Side-chain swaps in a nanobody against a RelE/StbE family toxin

The target was an addiction module toxin of the RelE/StbE family from the Rhizobium/Agrobacterium group.

Target sequence: MNVKFSPQANADLIAIHAYISDRDELAADRILSRLRQATETLGHYPMLGRPGSVADTREFPVHGLPYTIIYRMVSTAQLDIVTVLHQRMLYPPSED

Starting nanobody, numbered sequentially rather than by an antibody scheme: EVQLVESGGGLVQPGGSLRLSCAASGRTENIVGMAWYRQAPGKGRELVAGITRLGSTNYADSVKGRFTISRDNAKNTLYLQMNSLRPEDTAVYYCVAKVIVLDGDSSSLDFISRYWGQGTLVTVSS

Predicted complex (target, then binder):
């Protein structure tokens, strides 16, 4: 499947890199590489994630990282990455 | 597609100062770090100073205490303040941006590309 990133997923990846790179730039680069590999795997095996709490989404916890990829299959040929969440964040965001 | 344009290079006497600028344009919202590299005649490129998106800085040992990297986010401009210049600081100075690219080709193992400016010459001589 063709993998596309939402504006939110783009912002999430930038924020993840920025947070880690302030402490360790090489680790930040490595974590983005791991996240890319996970999204690429989902493009080949879109059913690896579990059904999400939001309709039409699936959730894929990335092995060995505190991140979960939230995605949806838009068509038989396209998979959209909706957001990348730290494992302790709620999805969808809860009320205040 | 980030474009970088350096300026501020020139001829300066030992002990003098220069301020380099690097104006960034294009998809600047995806920049996650910036740096200055330099290349002296007959040598490879070396890191001079870097700054992360959140503002942490690092410096080569040879320039610590003399050079200061900074960034103006409103102008998308990176600076290098160079003080107490020495003849061995003579080099072409390059601005580099590290950018997250999500729709790049799959030959990249991560989402990160580096964009380089054209360089600006700094000559420190009597």
């Amino acid at each position: 499947m063709n993998v596309k990133f939402s504006p939110q997923a783009n912002a999430d990846l930038i924020a993840i890199h920025a947070y880690i790179s302030d402490r360790d730039e090489l680790a930040a680069d490595r974590i983005l590489s791991r996240l890319r590999q996970a999204t690429e795997t989902l493009g080949h095996y879109p059913m690896l994630g579990r059904p999400g709490s939001v309709a039409d989404t699936r959730e894929f916890p990335v092995h060995g990282l505190p991140y979960t990829i939230i995605y949806r299959m838009v068509s038989t040929a396209q998979l959209d990455i909706v957001t990348v969440l730290h494992q302790r964040m709620l999805y969808p965001p809860s009320e205040d | 597609e980030v474009q970088l344009v350096e300026s501020g290079g020139g001829l300066v006497q030992p002990g003098g100062s220069l301020r380099l600028s690097c104006a960034a344009s294009g998809r600047t919202e995806n920049i996650v770090g910036m740096a200055w590299y330099r290349q002296a005649p007959g040598k490879g490129r070396e890191l001079v100073a870097g700054i992360t998106r959140l503002g942490s800085t690092n410096y080569a040992d040879s320039v610590k205490g003399r050079f200061t990297i900074s960034r103006d986010n409103a102008k998308n401009t990176l600076y290098l303040q160079m003080n107490s210049l020495r003849p061995e600081d003579t080099a072409v100075y390059y601005c580099v941006a590290k950018v997250i690219v999500l729709d790049g080709d799959s030959s990249s193992l991560d989402f990160i590309s580096r964009y380089w400016g054209q360089g600006t010459l700094v000559t420190v001589s009597s």

No binder was made or assayed; all structures and binding effects were predicted.

1. Within the binder, swapping Val32 to Tyr in CDR1 greatly decreased predicted affinity, and the starting design remained the incumbent, the best design so far. Valine had rested against target His17, whereas the variant could not be placed reliably on the target. The site probably lacked room for an aromatic ring.

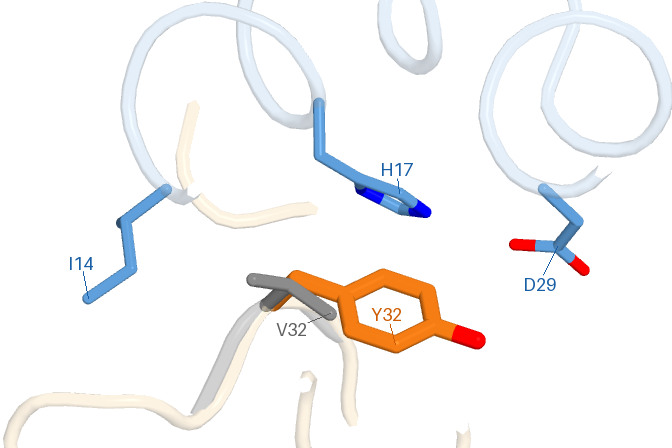
Val32 to Tyr laid onto the earlier design's pose, with the old side chain gray, the new one orange, and target Ile14, His17 and Asp29 blue. Here and below, any dashes link polar atoms that lie close in one sampled model; only those that persist from model to model count as bonds in the text.

2. The combined effect of Leu54 to His in CDR2 and Leu102 to Asn, Leu109 to Tyr and Phe111 to Ile in CDR3, judged against the incumbent, was a large reduction in predicted binding. Binder Leu102 and Phe111 had together covered the hydrophobic target residues Phe5, Leu13, Leu32 and Leu35. No dependable binding mode remained. Poorer coverage of that patch was a plausible cause, although no swap was isolated.

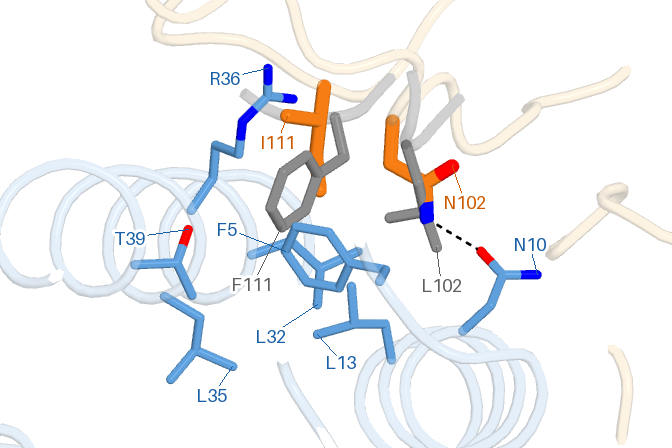
Phe111 to Ile and Leu102 to Asn, with target Phe5, Leu13, Leu32 and Leu35.

3. Predicted binding after Asp110 to Glu in CDR3 was on par with that of the incumbent, which was retained. Aspartate had lain against target Ser33, while the longer glutamate only grazed Ser33 and Arg36. The salt bridge from binder Arg114 to target Asp29 also disappeared, suggesting that neither original contact was essential.

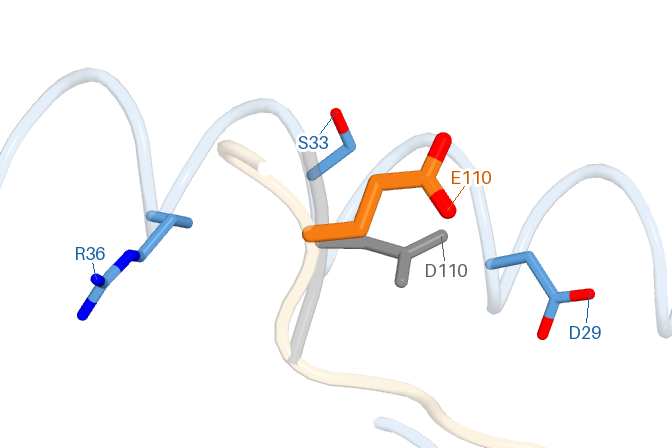
Asp110 to Glu, with target Asp29, Ser33 and Arg36.

4. For Arg53 to Tyr in CDR2, the predicted result was a regression from the incumbent. Tyrosine met target Ile14 and Ala18 as arginine had, but neighbouring binder Thr52 lost contact with target Glu25. The rigid ring may have shifted the loop where the flexible arginine had fitted easily.

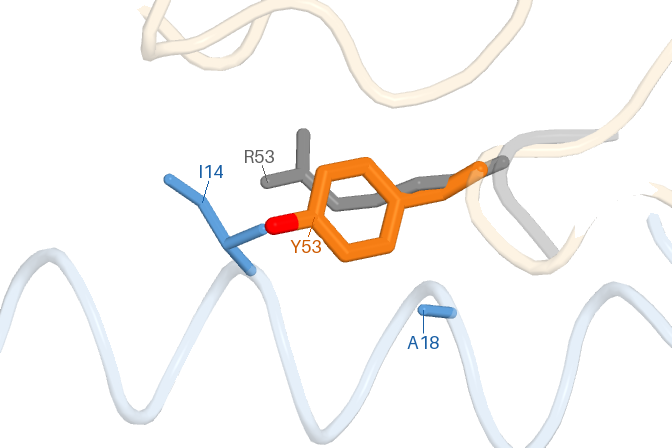
Arg53 to Tyr, with target Ile14 and Ala18.

5. With Arg53 to Met, binding was expected to fall sharply relative to the incumbent. Methionine kept target Ala18 but lost Ile14. Binder Thr52, Phe111 and Arg114 also parted from target Glu25, Leu13 and Asp29, respectively. A flexible nonpolar chain apparently could not replace arginine, whose length or charge may have mattered.

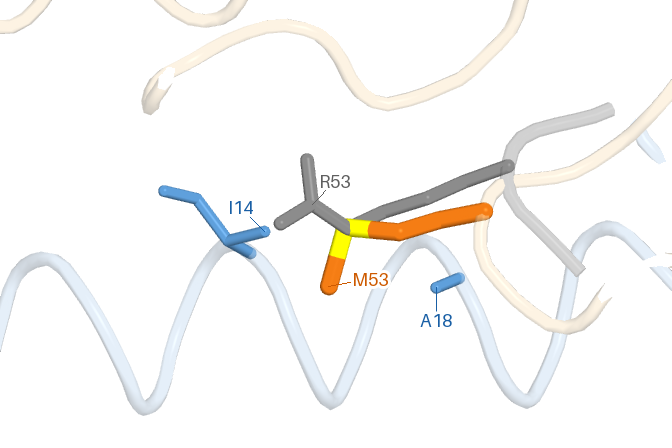
Arg53 to Met, with target Ile14 and Ala18.

6. The Arg53 to Trp swap greatly lowered the binder's predicted affinity. Arginine had lain across target Ile14 and Ala18, but tryptophan yielded no trustworthy model of the complex. Taken with tyrosine and methionine, this suggested that uncharged, more hydrophobic side chains suited the position poorly, despite its nonpolar partners.

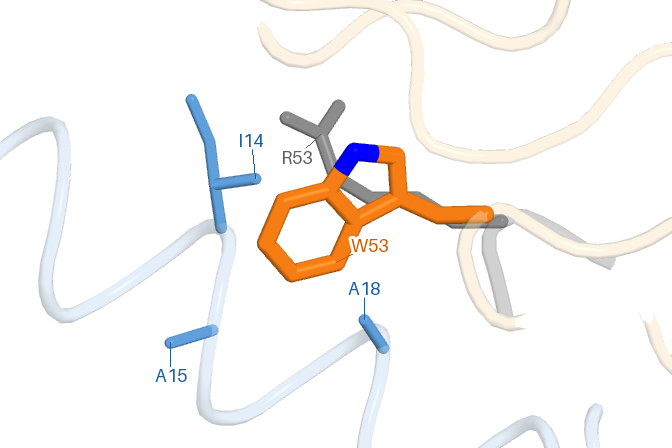
Arg53 to Trp, with target Ile14, Ala15 and Ala18.

7. The joint effect of Thr52 to Asn and Asn58 to Gln in CDR2, with Ile100 to Val and Ser106 to Asn in CDR3, was a large drop in computed binding from the incumbent. Binder Thr52 had contacted target Glu25, binder Ile100 had met target Ile14, and the binder backbone at Ser106 had hydrogen-bonded to target Arg36. The variant's placement was uncertain, and none of these seemingly conservative swaps could be blamed individually.

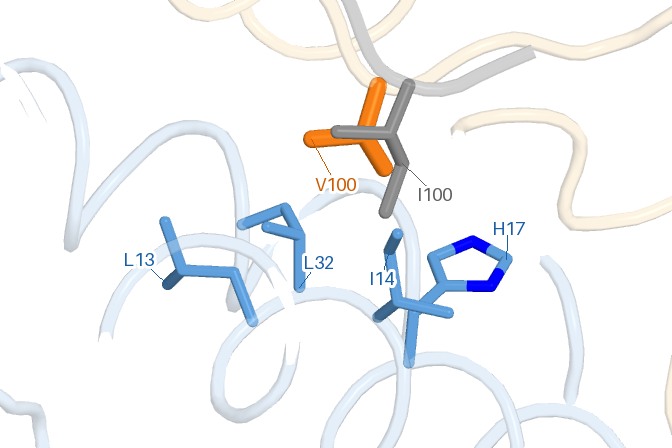
Ile100 to Val, with target Leu13, Ile14, His17 and Leu32.

8. Modelled binding after Asn30 to Asp in CDR1 was worse than that of the incumbent. Aspartate preserved both the hydrogen bond to target Asn10 and the contact with Ile14, while binder Thr52 separated from target Glu25. The local contacts did not explain the decline, although a charge beside the nonpolar Ile14 may have been unfavourable.

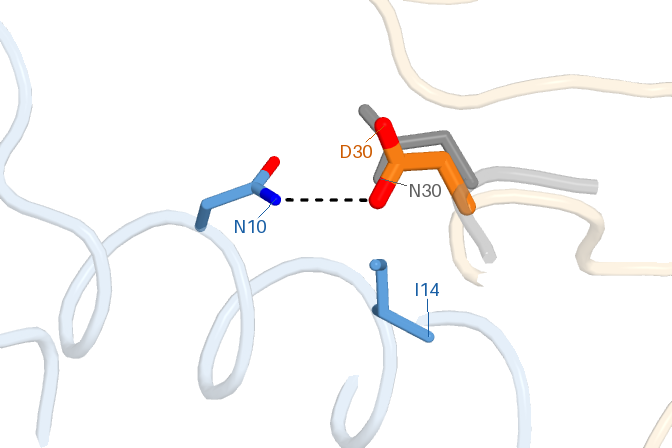
Asn30 to Asp, with target Asn10 and Ile14.

9. For Thr52 to Gln in CDR2, the prediction was an improvement in binding, and this variant became the incumbent. Threonine had contacted only target Glu25, whereas glutamine also reached Ser21. Nearby, binder Ser56 exchanged its hydrogen bond to target Asp22 for bonds involving each residue's backbone. The longer amide side chain probably spanned this polar surface better.

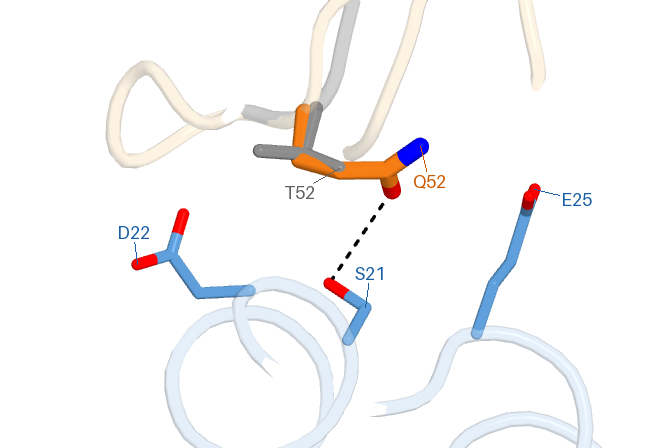
Thr52 to Gln, with target Ser21, Asp22 and Glu25.

10. With Glu29 to Asp in CDR1, Gly55 to Ala in CDR2, and Leu102 to Asp and Ser106 to Arg in CDR3, binding was expected to fall far below that of the incumbent. Leu102 had nestled against target Phe5, Asn10 and Leu13, but aspartate merely brushed Asn10, and binder Asn30 lost target Ile14. The other swapped positions made marginal contact at most. A carboxylate facing the hydrophobic patch was the likeliest cause, though it was not examined alone.

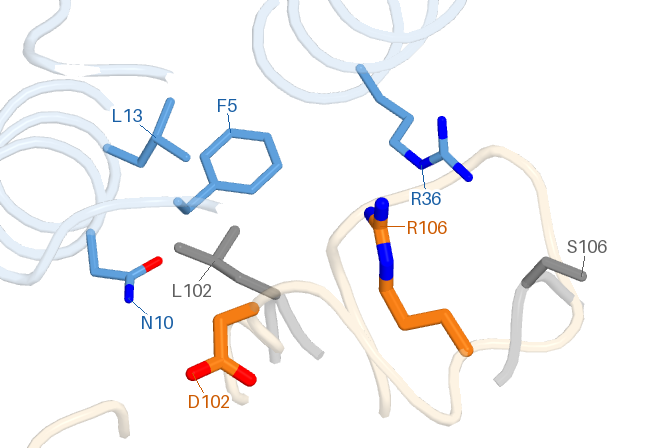
Leu102 to Asp and Ser106 to Arg, with target Phe5, Asn10, Leu13 and Arg36.

11. Within the binder, Gln52 to Asn sharply decreased predicted affinity. Asparagine, one methylene shorter, gave up target Ser21 and Glu25 and hydrogen-bonded to Asp22 instead. Binder Ser56 reverted to its earlier hydrogen bond with that aspartate, losing the backbone bonds and close packing. The benefit of glutamine thus seemed to depend on its reach.

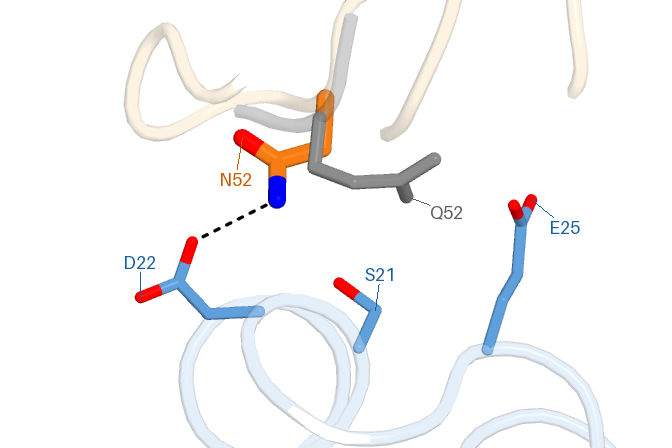
Gln52 to Asn, with target Ser21, Asp22 and Glu25.

12. The effect of Ile100 to Glu in CDR3, judged against the incumbent, was a large reduction in modelled binding. Isoleucine had sat against target Ile14 and Leu32, and no credible arrangement emerged with glutamate. Burying a negative charge between these hydrophobic residues would probably have cost hydration without supplying a polar partner.

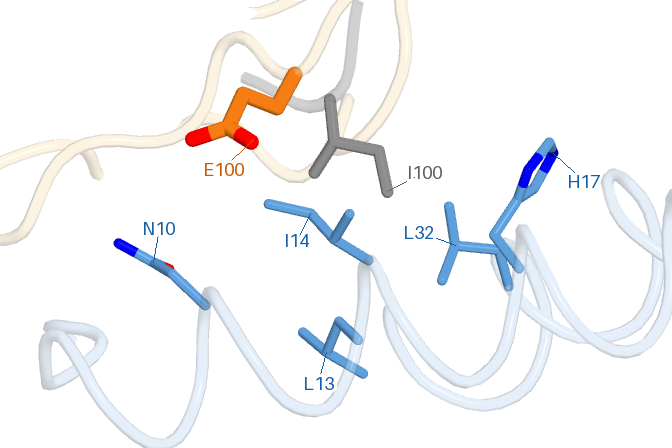
Ile100 to Glu, with target Asn10, Leu13, Ile14, His17 and Leu32.

13. Predicted binding after Lys98 to His in CDR3 was far worse than that of the incumbent. Lysine had formed salt bridges with target Glu25 and Asp29, whereas the variant's position on the target was unresolved. Histidine, shorter and mostly uncharged at neutral pH, was presumably unable to satisfy this acidic pair.

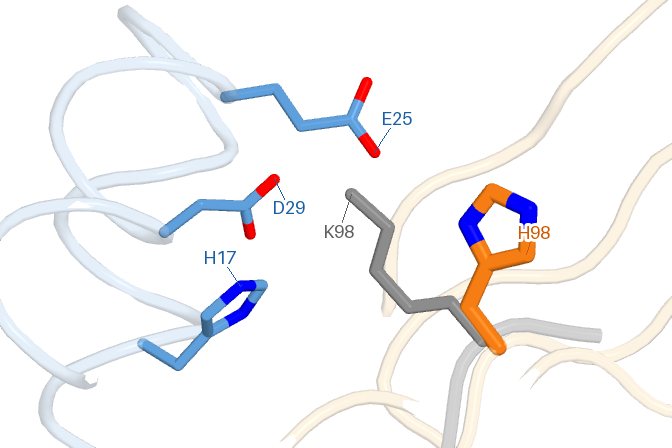
Lys98 to His, with target His17, Glu25 and Asp29.

14. For Ile112 to Leu in CDR3, the computed outcome was an improvement on the incumbent, and the swap was carried forward alongside Gln52. Leucine kept the contact with target Asp29 and added His17. Moving the branch point away from the backbone may have improved the fit without changing size or hydrophobic character.

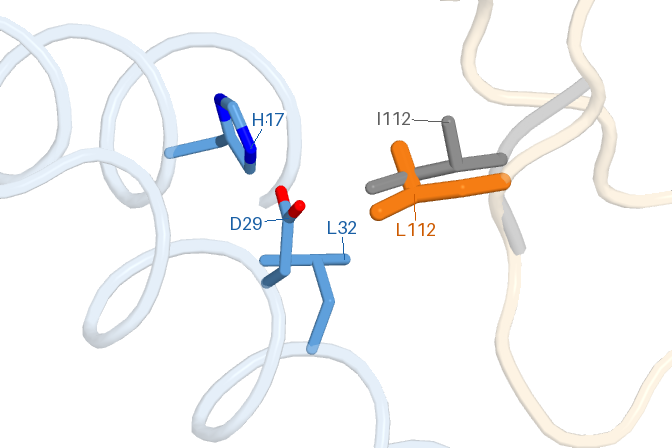
Ile112 to Leu, with target His17, Asp29 and Leu32.

15. With Ser56 to Phe in CDR2, binding was expected to decrease greatly relative to the incumbent. Serine had fitted closely against target Asp22, with hydrogen bonds involving both backbones. The variant gave no reliable complex. Phenylalanine had no hydroxyl to offer and probably crowded this polar junction.

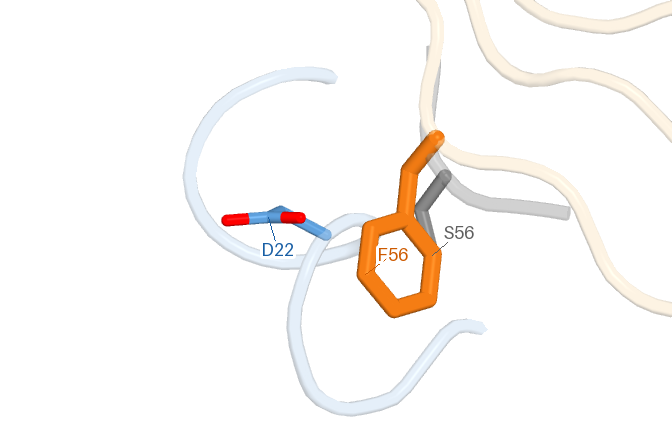
Ser56 to Phe, with target Asp22.

16. Together, Met34 to Glu in CDR1 and Gly104 to Asp, Phe111 to Trp and Arg114 to Tyr in CDR3 increased the binder's predicted affinity, and all four were kept. Tryptophan retained target Phe5, Leu13, Leu32 and Arg36 and, relative to the incumbent, added Leu35 and Thr39. Tyr114 only skimmed target Asp29, forfeiting the salt bridge, while binder positions 34 and 104 made no persistent contact before or after. Target His17 lost binder Leu112 but gained binder Ile100. Fuller coverage of the hydrophobic patch by the larger ring was a plausible explanation, but no swap could be credited alone.

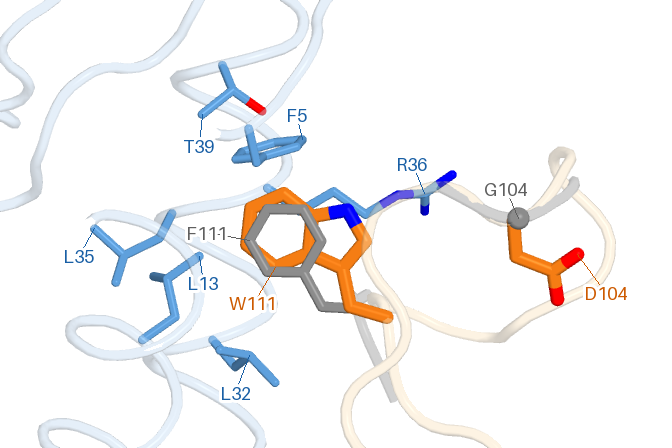
Phe111 to Trp and Gly104 to Asp, with target Phe5, Leu13, Leu32, Leu35, Arg36 and Thr39.

Variant 16 was the best design overall, with a confidently modelled interface and far better predicted binding than the start. It carried Met34 to Glu, Thr52 to Gln, Gly104 to Asp, Phe111 to Trp, Ile112 to Leu and Arg114 to Tyr.

Final sequence: EVQLVESGGGLVQPGGSLRLSCAASGRTENIVGEAWYRQAPGKGRELVAGIQRLGSTNYADSVKGRFTISRDNAKNTLYLQMNSLRPEDTAVYYCVAKVIVLDDDSSSLDWLSYYWGQGTLVTVSS

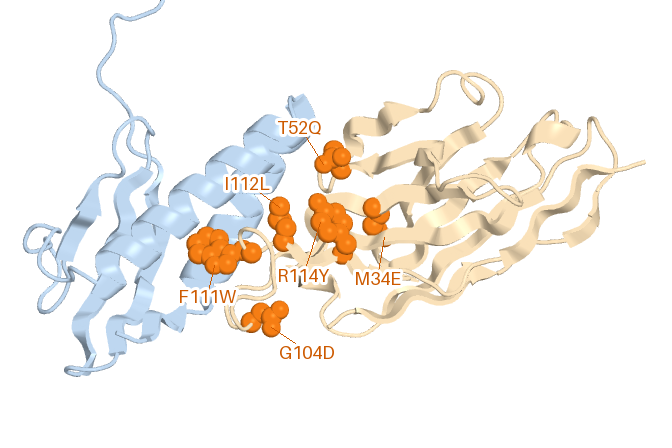
The whole final complex, with the target pale blue, the binder pale orange and side chains differing from the start as orange spheres.

Against this target, the predictions favoured a hydrophobic CDR3 surface over target Phe5, Leu13, Ile14, Leu32 and Leu35. The binder supplied it through aliphatic residues at 100 and 102 and a large aromatic at 111, although 102 and 111 were varied only in combinations. Beside these, leucine was preferred to isoleucine at 112.

On the polar side, the predictions favoured a long cation at binder position 98 for target Glu25 and Asp29, glutamine at 52 to reach target Ser21 and Glu25, and a small hydrogen-bonding residue at 56 beside target Asp22. They also favoured keeping the binder's Arg53, compact Val32 and neutral Asn30, whereas the salt bridge from 114 appeared dispensable and 110 accepted either acid. The binder changes they disfavoured were acids at 30, 100 and probably 102, aromatic rings at 32, 53 and 56, and shorter substitutes for Gln52, Arg53 and Lys98.